How does an antibody grip a surface of β-strands where aromatic and aliphatic side chains lie among glutamines and charges of both signs? It has to cover the greasy parts while replacing the water it strips from the polar ones. Our target is a PP4R3 EVH1-like domain-containing protein from Bilateria, and our binder is an antibody Fv.

The target: MSDTRRRVKLYALNAERQWDDKGTGHVSSTYVERLKGVSLLVRAESDGSLLLESRIQSDTSYQKQQETLIVWSEGDNFDLALSFQEKAGCDEIWEKICQWFGIVVKLQAEFRKKS

The starting binder: VH: DVQLQESGPSLVKPSQTLSLTCSVTGDKIKVKGISWIRKFPGNRLEYMGFVAQADIHLYNPSLKSRISITRDTSKNQYYLDLNSVTTEDTATYYCANPLGDYWGQGTLVTVSA VL: DIVLTQSPATLSVTPGNSVSLSCRASQSVSKRLHWYQQKSHESPRLLIKYSDSLESGIPSRFSGSGSGTDFTLSINSVETEDFGMYFCQQDHLFLFTFGGGTKLEIK

Co-folded model of the target and the binder:
């Protein structure tokens, strides 16, 4: 694969607080109609399978640590990490998360006004 | 069963780097990452950070300019380096697995001129 | 940073009585709150994980509850070996912090 900017390894924190390697793939962010929102998708290099489909949510705390790592919680006990091959790819995905946060927060504020 | 043991110097001068080792023995398969915690005089605990598989590192933001946590899986050892220490870094240093159900005995490090 | 505030700072109790220790978080940590005991000259010992899950080997007189910002460690019928320090610790969003501790001492 020639697109190293999107190349990531996906990790998931297990019940013993250890990070399990879930595979290497390519990350993208895209609107998913079924989920009514922007999701992070990771497709495996090995066979093209979908390793991750995670809807970006405004009540989720995402963290960018060490120039190439994005971490967040998928529910109460499921932490996920994307380890990027390149800083530029990490920055790009981080910006997408922040942009979608701005949109979701604005929509929630408009809903509360109408209530 | 898992045993964790801290080792390193007990005295470090200000401005130097504090370097500690955590050695893992016993059922090593259960240990895929190590956290460092320190206890200050006055019984306050501070979580310093951890290193996990693929060198995923998470550091306490208050320390991130000075701290490095690394590992050598061939030796079953994990390392703490804390740069530019001051007397405020005097503490008992522990290594533990990330869940916190296995802890080393702790090692007191004094930072003094 | 997520600040954990433990109260009271010191709790005096006669063995056989029951006590509750409080831990309050400055923002929601969901159920990512754990309780440790530390006796003099010992390493911390995990008692409760994920707010209310008792760690293997810990006596059933210990229990935990809470979610979000308010958490409680309860000890029914305190025994003499229970005296020492108790710390809460959270790991929500990898912002690991400890509370200041509660000293449990004999009345």
């Amino acid at each position: 694969m020639s697109d190293t900017r999107r190349r990531v390894k996906l990790y998931a924190l297990n019940a013993e607080r250890q990070w399990d390697d879930k595979g290497t793939g390519h990350v993208s962010s895209t609107y998913v109609e079924r989920l009514k929102g922007v999701s992070l998708l990771v497709r495996a290099e090995s066979d093209g399978s979908l390793l991750l489909e995670s809807r970006i949510q405004s009540d989720t705390s995402y963290q960018k640590q060490q120039e190439t790592l994005i971490v967040w919680s998928e529910g109460d006990n499921f932490d996920l990490a994307l380890s990027f091959q390149e800083k530029a790819g990490c920055d790009e995905i981080w910006e997408k998360i922040c942009q979608w946060f701005g949109i979701v927060v604005k929509l929630q504020a408009e809903f509360r006004k109408k209530s | 069963d898992v045993q964790l043991q801290e080792s390193g110097p007990s005295l470090v001068k200000p401005s130097q780097t504090l370097s500690l080792t955590c050695s893992v023995t016993g059922d090593k398969i259960k240990v895929k990452g190590i956290s460092w915690i320190r206890k200050f005089p006055g019984n306050r605990l501070e979580y310093m950070g951890f290193v996990a598989q693929a060198d995923i590192h998470l550091y306490n933001p208050s320390l991130k300019s000075r701290i490095s946590i690394t590992r050598d899986t061939s030796k079953n050892q994990y390392y703490l380096d804390l740069n530019s220490v001051t007397t405020e870094d005097t503490a008992t240093y522990y290594c533990a697995n990330p869940l916190g159900d296995y802890w080393g005995q702790g090692t007191l490090v004094t930072v003094s001129a | 940073d997520i600040v954990l505030t433990q109260s009271p700072a010191t709790l005096s109790v006669t063995p056989g009585n029951s006590v509750s220790l409080s831990c309050r978080a400055s923002q929601s940590v969901s159920k990512r709150l754990h309780w440790y005991q530390q006796k003099s000259h010992e390493s911390p010992r995990l008692l409760i994980k994920y707010s209310d899950s008792l760690e293997s080997g810990i006596p059933s007189r210990f229990s935990g509850s809470g979610s979000g910002t308010d958490f409680t460690l309860s000890i029914n019928s305190v025994e003499t070996e229970d005296f020492g320090m108790y710390f809460c610790q959270q790991d929500h969003l990898f912002l690991f912090t400890f509370g200041g501790g509660t000293k449990l001492e004999i009345k």

All structures and binding changes here are computed, not measured. H: and L: mark the binder's heavy and light chains, each numbered sequentially, and unprefixed residues belong to the target. Each mutant is compared with the baseline, the best design so far.

Problem. Does H:K30W/H:H57Q confer improved recognition of the target?

Solution. No, predicted recognition worsens. In the baseline, H:K30 in CDR-H1 grazes Q18, and H:H57 in CDR-H2 rests against Q66. The mutant cannot be placed reliably, so we have no new contacts to explain the loss.

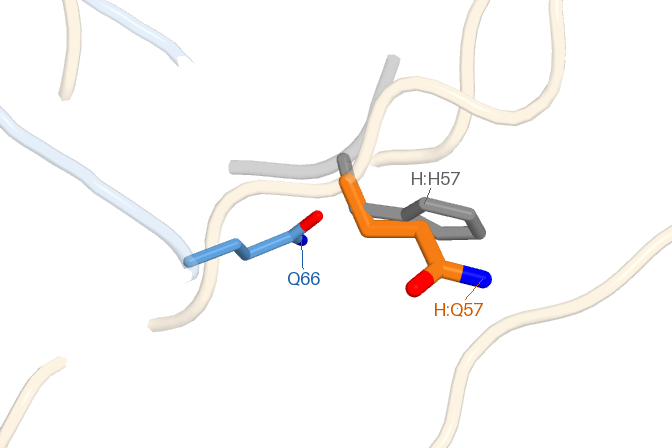
H:H57Q beside Q66, laid onto the baseline pose, with the old side chain gray, the new one orange and target residues blue. Here and below, any dashes link polar atoms that lie close in one sampled model; the text goes by what most predictions agree on, which may be fewer bonds.

Problem. May I ask whether L:D91N/L:L95I is bad news for binding?

Solution. Yes, the prediction is very bad news. In CDR-L3, L:D91 forms a salt bridge with R17, while L:L95 only brushes Q63. Asparagine keeps aspartate's shape but loses its charge, a plausible cause, although the mutant's pose is uncertain and two residues change together.

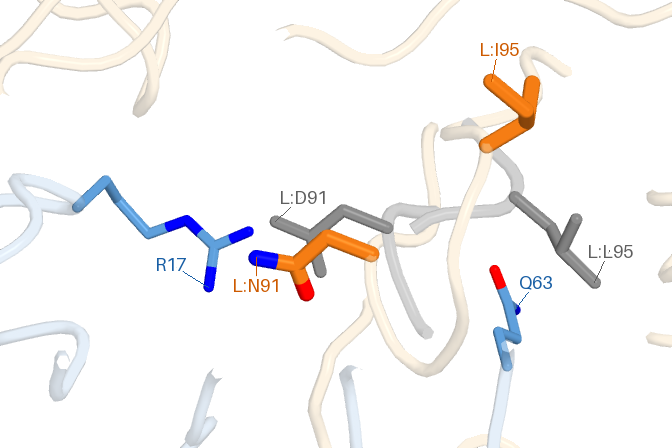
L:D91N/L:L95I with R17 and Q63, laid onto the baseline pose.

Problem. True or false: H:I56L/H:L99G would favor binding.

Solution. False; predicted binding is about the same. Leucine at H:56 covers the same hydrophobic patch as isoleucine: Y11, W19 and L69. In CDR-H3, glycine trades the packing of H:L99 against R17 for a backbone hydrogen bond to it, and H:P98 loses touch with R17. Gains and losses may cancel, and the baseline stands.

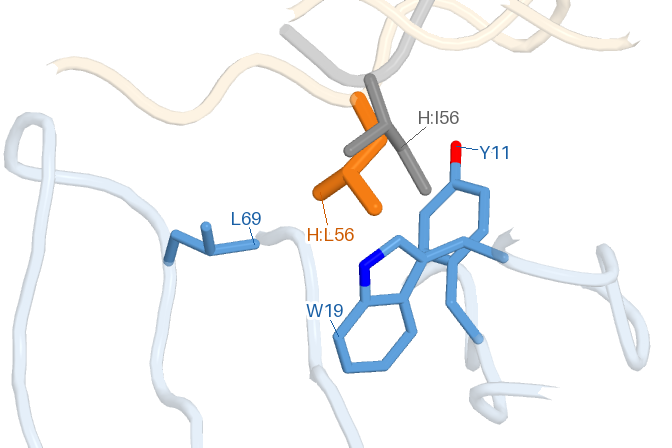
H:I56L with Y11, W19 and L69.

Problem. Would the binder bind better or worse after H:K30Q/H:A52Y?

Solution. Worse, the prediction says. H:K30 has little hold on Q18, but the small H:A52 sits directly against W19. Tyrosine may be too bulky there, though without a dependable pose this remains a guess.

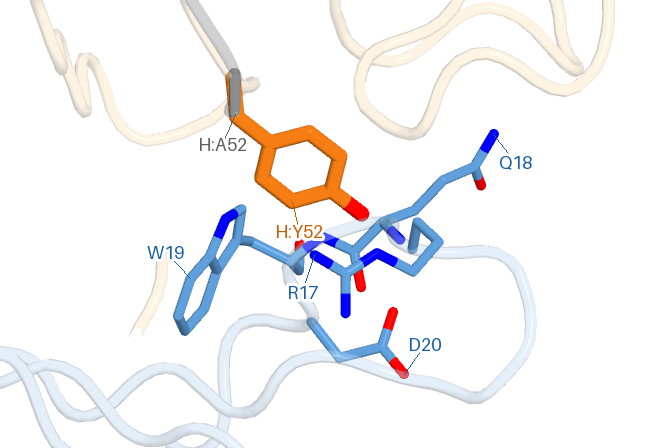
H:A52Y laid onto the baseline pose, with R17, Q18, W19 and D20.

Problem. Does H:P98L/H:L99G make this binder stickier?

Solution. Yes, it is predicted to be stickier. Both old residues lean on R17. Now H:L98 lightly skims R17, Q18 and W19, and H:G99 hydrogen-bonds to R17 through its backbone. That glycine brought no gain alongside H:I56L, so perhaps replacing the rigid proline helps the loop settle. Both substitutions enter the baseline.

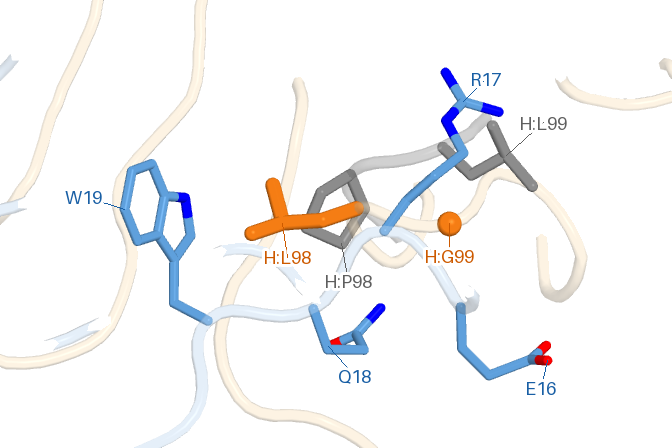
H:P98L/H:L99G with E16, R17, Q18 and W19.

Problem. State whether H:N97I/L:L93V/L:F94M is favorable or unfavorable for binding.

Solution. It is computed to be strongly unfavorable. In the baseline, H:N97 and L:L93 just reach Q18 and S73 respectively, while L:F94 lies against V71, W72 and D79. The mutant finds no convincing placement, and we cannot say which substitution is responsible.

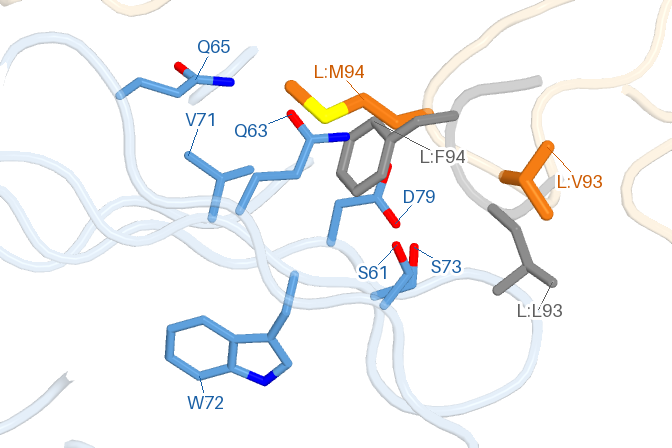
L:L93V/L:F94M laid onto the baseline pose, with S61, Q63, V71, W72, S73 and D79.

Problem. Does H:Q53D/H:I56L/L:F94M improve recognition of the target?

Solution. Yes, modelled recognition improves. H:D53 stays against Y11, but gives up glutamine's hydrogen bond to the W19 backbone and lies near the like-charged D21. H:L56 keeps the hydrophobic patch, apart from A81. L:M94 touches W19 and V71 where phenylalanine touched V71, W72 and D79, so a flexible chain may fit this spot better. Q18 also gains contacts from CDR-H1 and H:L98. All three substitutions are carried forward and share the credit.

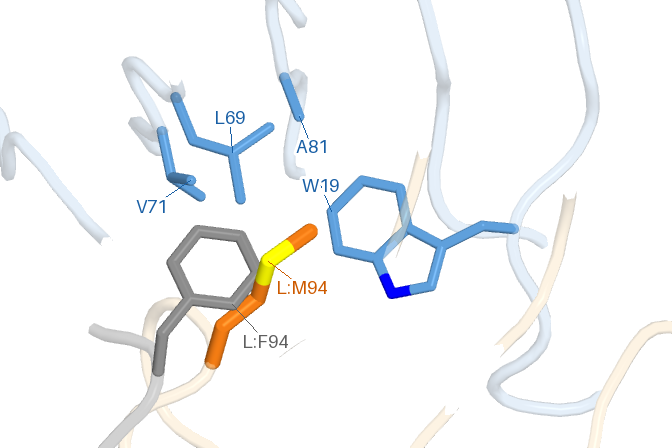
L:F94M with W19, L69, V71 and A81, the old binder laid onto the new pose.

Problem. Is H:N97R/L:L95R bad news for binding, do you suppose?

Solution. No, the prediction is good news. H:R97 lies against Q18, which asparagine hardly reached, and L:R95 keeps leucine's contact with Q63. Arginine's long stem can pack while its tip stays in water, which may suit these polar neighbors. Elsewhere, H:D53 gains a hydrogen bond to Y11 and L:R32 one to S73, while the H:L98 backbone bonds to Q18 in place of H:K30 and H:K32. This mutant becomes the baseline.

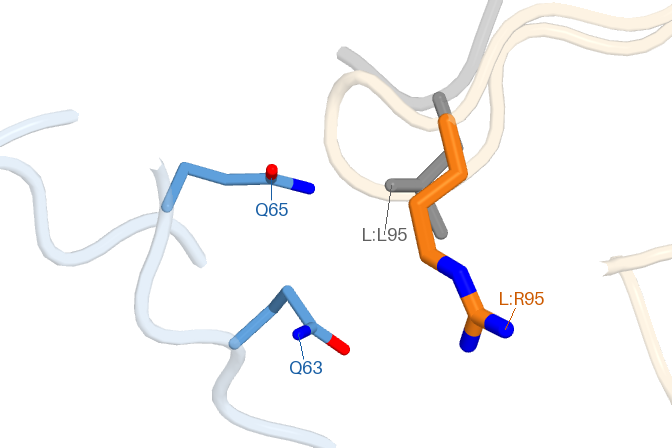
L:L95R with Q63 and Q65.

Problem. True or false: H:G99Y/L:M94F would favor binding.

Solution. False; it is expected to disfavor binding greatly. H:Y99 reaches L13 and R17 and hydrogen-bonds to W19, but loses glycine's backbone bond to R17. L:F94 adds W72 and D79, but loses methionine's backbone bond to Q65. The salt bridge from H:D55 to K9 also disappears. The rings touch more, yet may displace well-made polar contacts.

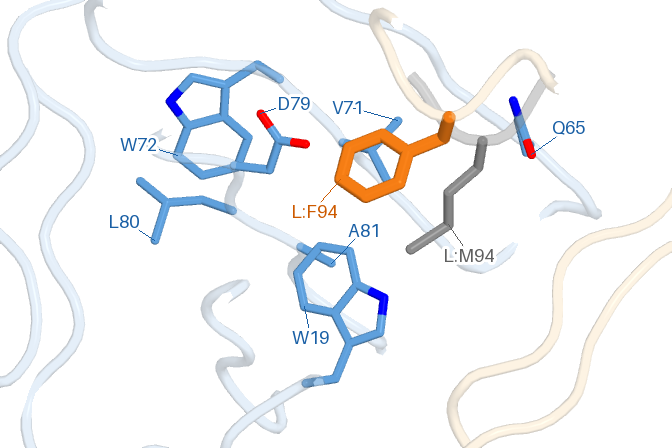
L:M94F with W19, Q65, V71, W72 and D79.

Problem. Would binding be better or worse after L:D91E/L:L93R?

Solution. Much worse, by prediction. The longer L:E91 still pairs with R17 but comes close to the negative D79. L:R93 hydrogen-bonds to S61, yet abandons leucine's contacts with V71 and W72. Charge repulsion and lost hydrophobic cover could both contribute.

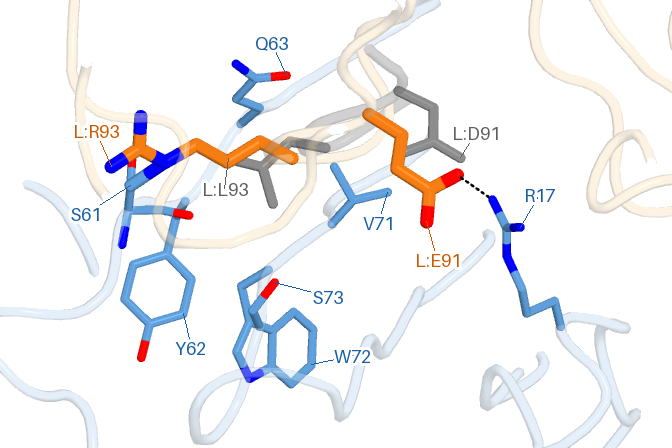
L:D91E/L:L93R with R17, S61, Q63, V71 and W72.

Problem. Does H:D55A/L:K31N/L:R32K make the binder stickier?

Solution. No, it is modelled as about equally sticky. H:A55 touches K9 and keeps the backbone bond to S83, but the salt bridges to K9 from both H:D55 and H:D53 vanish, apparently at little cost. In CDR-L1, L:N31 grazes N77 where lysine had no steady partner, and L:K32 reproduces arginine's bonds to S73 and D79. The baseline stays.

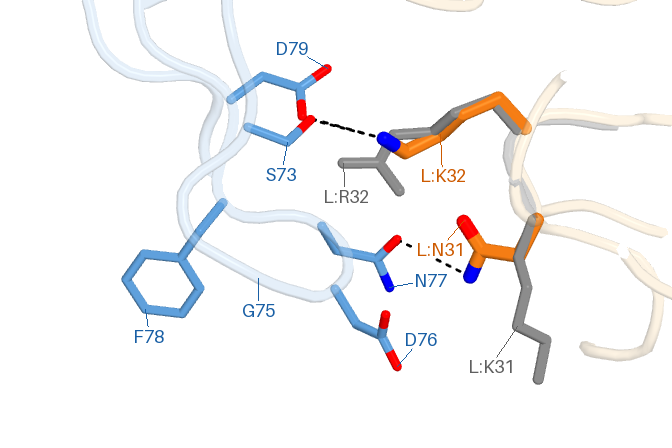
L:K31N/L:R32K with S73, D76, N77 and D79.

Problem. State whether H:K32N/H:G99Y is favorable or unfavorable.

Solution. Unfavorable, as computed. H:N32 stays on Q18 but swaps lysine's salt bridge with D20 for a hydrogen bond to the W19 backbone. H:Y99 again reaches L13 and W19, this time keeping the backbone bond to R17, while H:R97 and H:L98 lose their hold on Q18. Both mutants carrying this tyrosine fare poorly, which suggests that its bulk is unwelcome, though it is never tested alone.

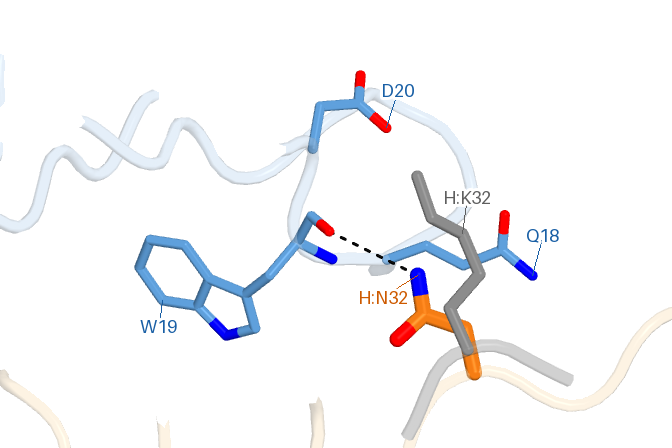
H:K32N with Q18, W19 and D20.

Problem. Does H:R97N/L:R32K confer better recognition?

Solution. No; predicted recognition is essentially unaffected. H:N97 all but lets go of Q18, but the backbones of H:K30 and H:K32 bond to it again, perhaps compensating. L:K32 loses the hydrogen bond to S73, touches N77 and preserves the salt bridge with D79. Neither arginine seems indispensable, though the baseline retains both.

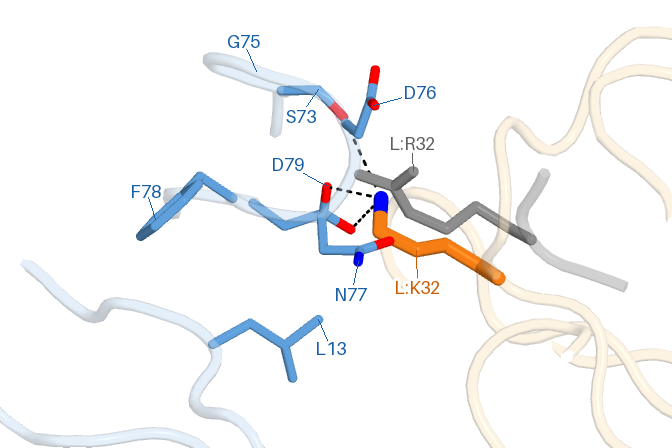
L:R32K with S73, N77 and D79.

Problem. If you don't mind my asking, is H:Y59N/L:H34M bad news for binding?

Solution. No, the prediction is neither good nor bad, and the baseline holds. H:59 bonds to Q66 through its backbone, which asparagine supplies just as tyrosine does. L:M34 still lies against R17 but lacks histidine's hydrogen bond, and a new one from L:Y50 to R17 may make up for it.

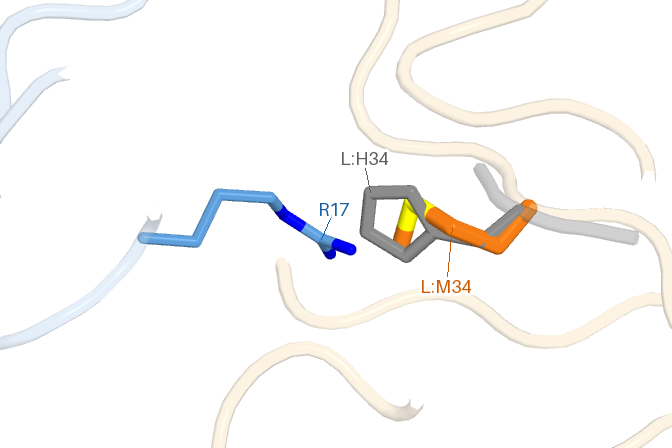
L:H34M with R17.

Problem. True or false: H:G33P/H:Y59D would favor binding.

Solution. False; it is predicted to disfavor binding. H:D59 keeps the backbone bond to Q66. H:P33 meets W19 but loses glycine's backbone bond to Q18. The pose shifts, and H:K32 parts from D20, as does H:D55 from K9 and S83. Proline, with its constrained backbone and no amide hydrogen, is the likelier culprit.

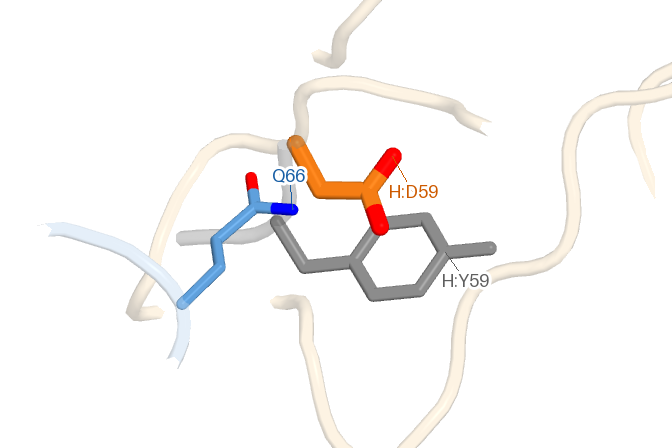
H:Y59D with Q66.

Problem. Would the binder bind better or worse after H:D53G/H:L98V/L:Y50R?

Solution. Apparently worse, in the prediction. H:G53 gives up aspartate's bonds to K9 and Y11 and scarcely touches the ring. H:V98 preserves the backbone bond to Q18. In CDR-L2, L:R50 hydrogen-bonds to N77, but puts a positive charge beside R17, where tyrosine used to lie. That repulsion and the uncovering of Y11 are both plausible costs.

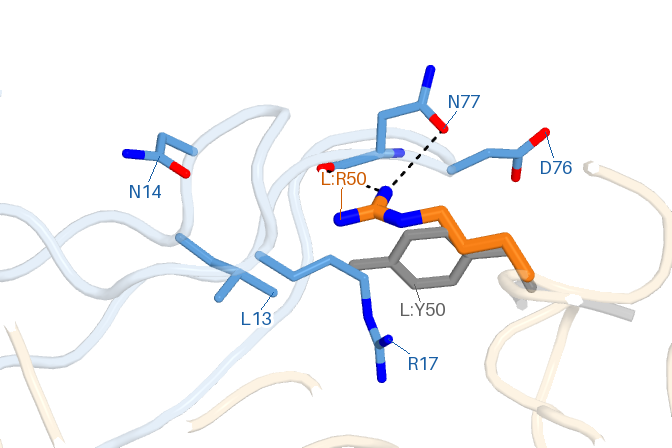
L:Y50R with L13, R17, D76 and N77.

Problem. Does H:G33P/H:D53Y make the binder stickier?

Solution. No, it is expected to be far less sticky. These substitutions replace the glycine that bonds to Q18 and the aspartate that engages K9 and Y11. No trustworthy pose emerges, but a further loss with proline adds to our suspicion of it at H:33.

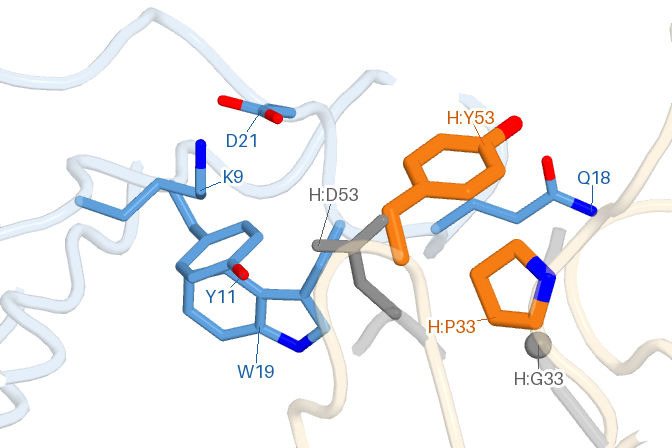
H:G33P/H:D53Y laid onto the baseline pose, with K9, Y11, Q18, W19 and D21.

Problem. State whether H:D55A/H:H57I/L:R32K is favorable or unfavorable.

Solution. Neither; the prediction looks neutral. H:A55 touches K9 and Y11, and the salt bridges to K9 are again lost. The backbone bonds from H:55 to S83 and H:57 to Q66 survive, and L:K32 still holds S73 and D79. Backbone bonds and a conserved charge seem to suffice here, and the baseline is unchanged.

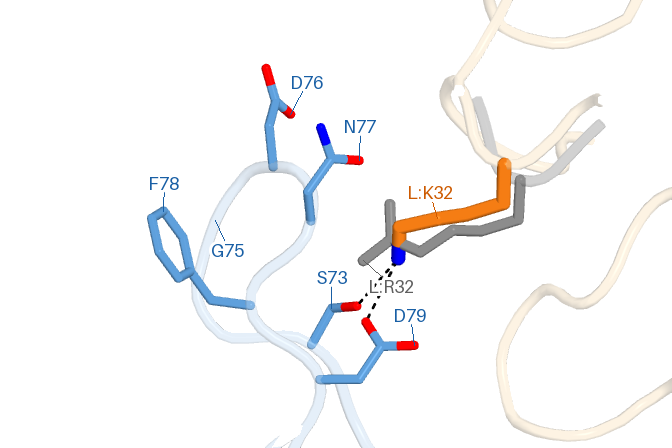
L:R32K with S73, N77 and D79.

The best design is therefore H:Q53D/H:I56L/H:N97R/H:P98L/H:L99G/L:F94M/L:L95R, which is predicted to bind far better than the start, with a confidently modelled interface.

Its sequence: VH: DVQLQESGPSLVKPSQTLSLTCSVTGDKIKVKGISWIRKFPGNRLEYMGFVADADLHLYNPSLKSRISITRDTSKNQYYLDLNSVTTEDTATYYCARLGGDYWGQGTLVTVSA VL: DIVLTQSPATLSVTPGNSVSLSCRASQSVSKRLHWYQQKSHESPRLLIKYSDSLESGIPSRFSGSGSGTDFTLSINSVETEDFGMYFCQQDHLMRFTFGGGTKLEIK

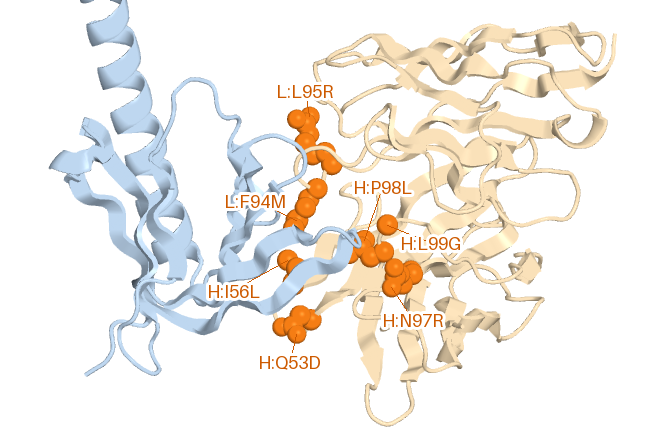
The whole final complex, with the target pale blue, the binder pale orange and side chains that differ from the start as orange spheres.

So what does this target want? Bearing in mind that substitutions always come in groups, the predictions favor aliphatic cover for its hydrophobic face: leucine or isoleucine at H:56 over Y11, W19 and L69, leucine at L:93 against V71 and W72, and methionine at L:94 against W19 and V71. Around R17 and Q18, they favor glycines at H:33 and H:99 and leucine at H:98, all bonding through the backbone.

They also favor well-placed polar partners: aspartate at L:91 and tyrosine at L:50 for R17, lysine at H:32 for D20, arginine or lysine at L:32 for D79, and aspartate at H:53 against Y11. Arginines at H:97 and L:95 help as a pair, although H:97 also accepts asparagine. The salt bridges to K9 look dispensable, and H:55, H:57 and H:59, which bond through their backbones, tolerate some variety.

The predictions counsel against large rings at H:52 or H:99, proline at H:33, a positive charge next to R17, and an acid at L:91 long enough to approach D79.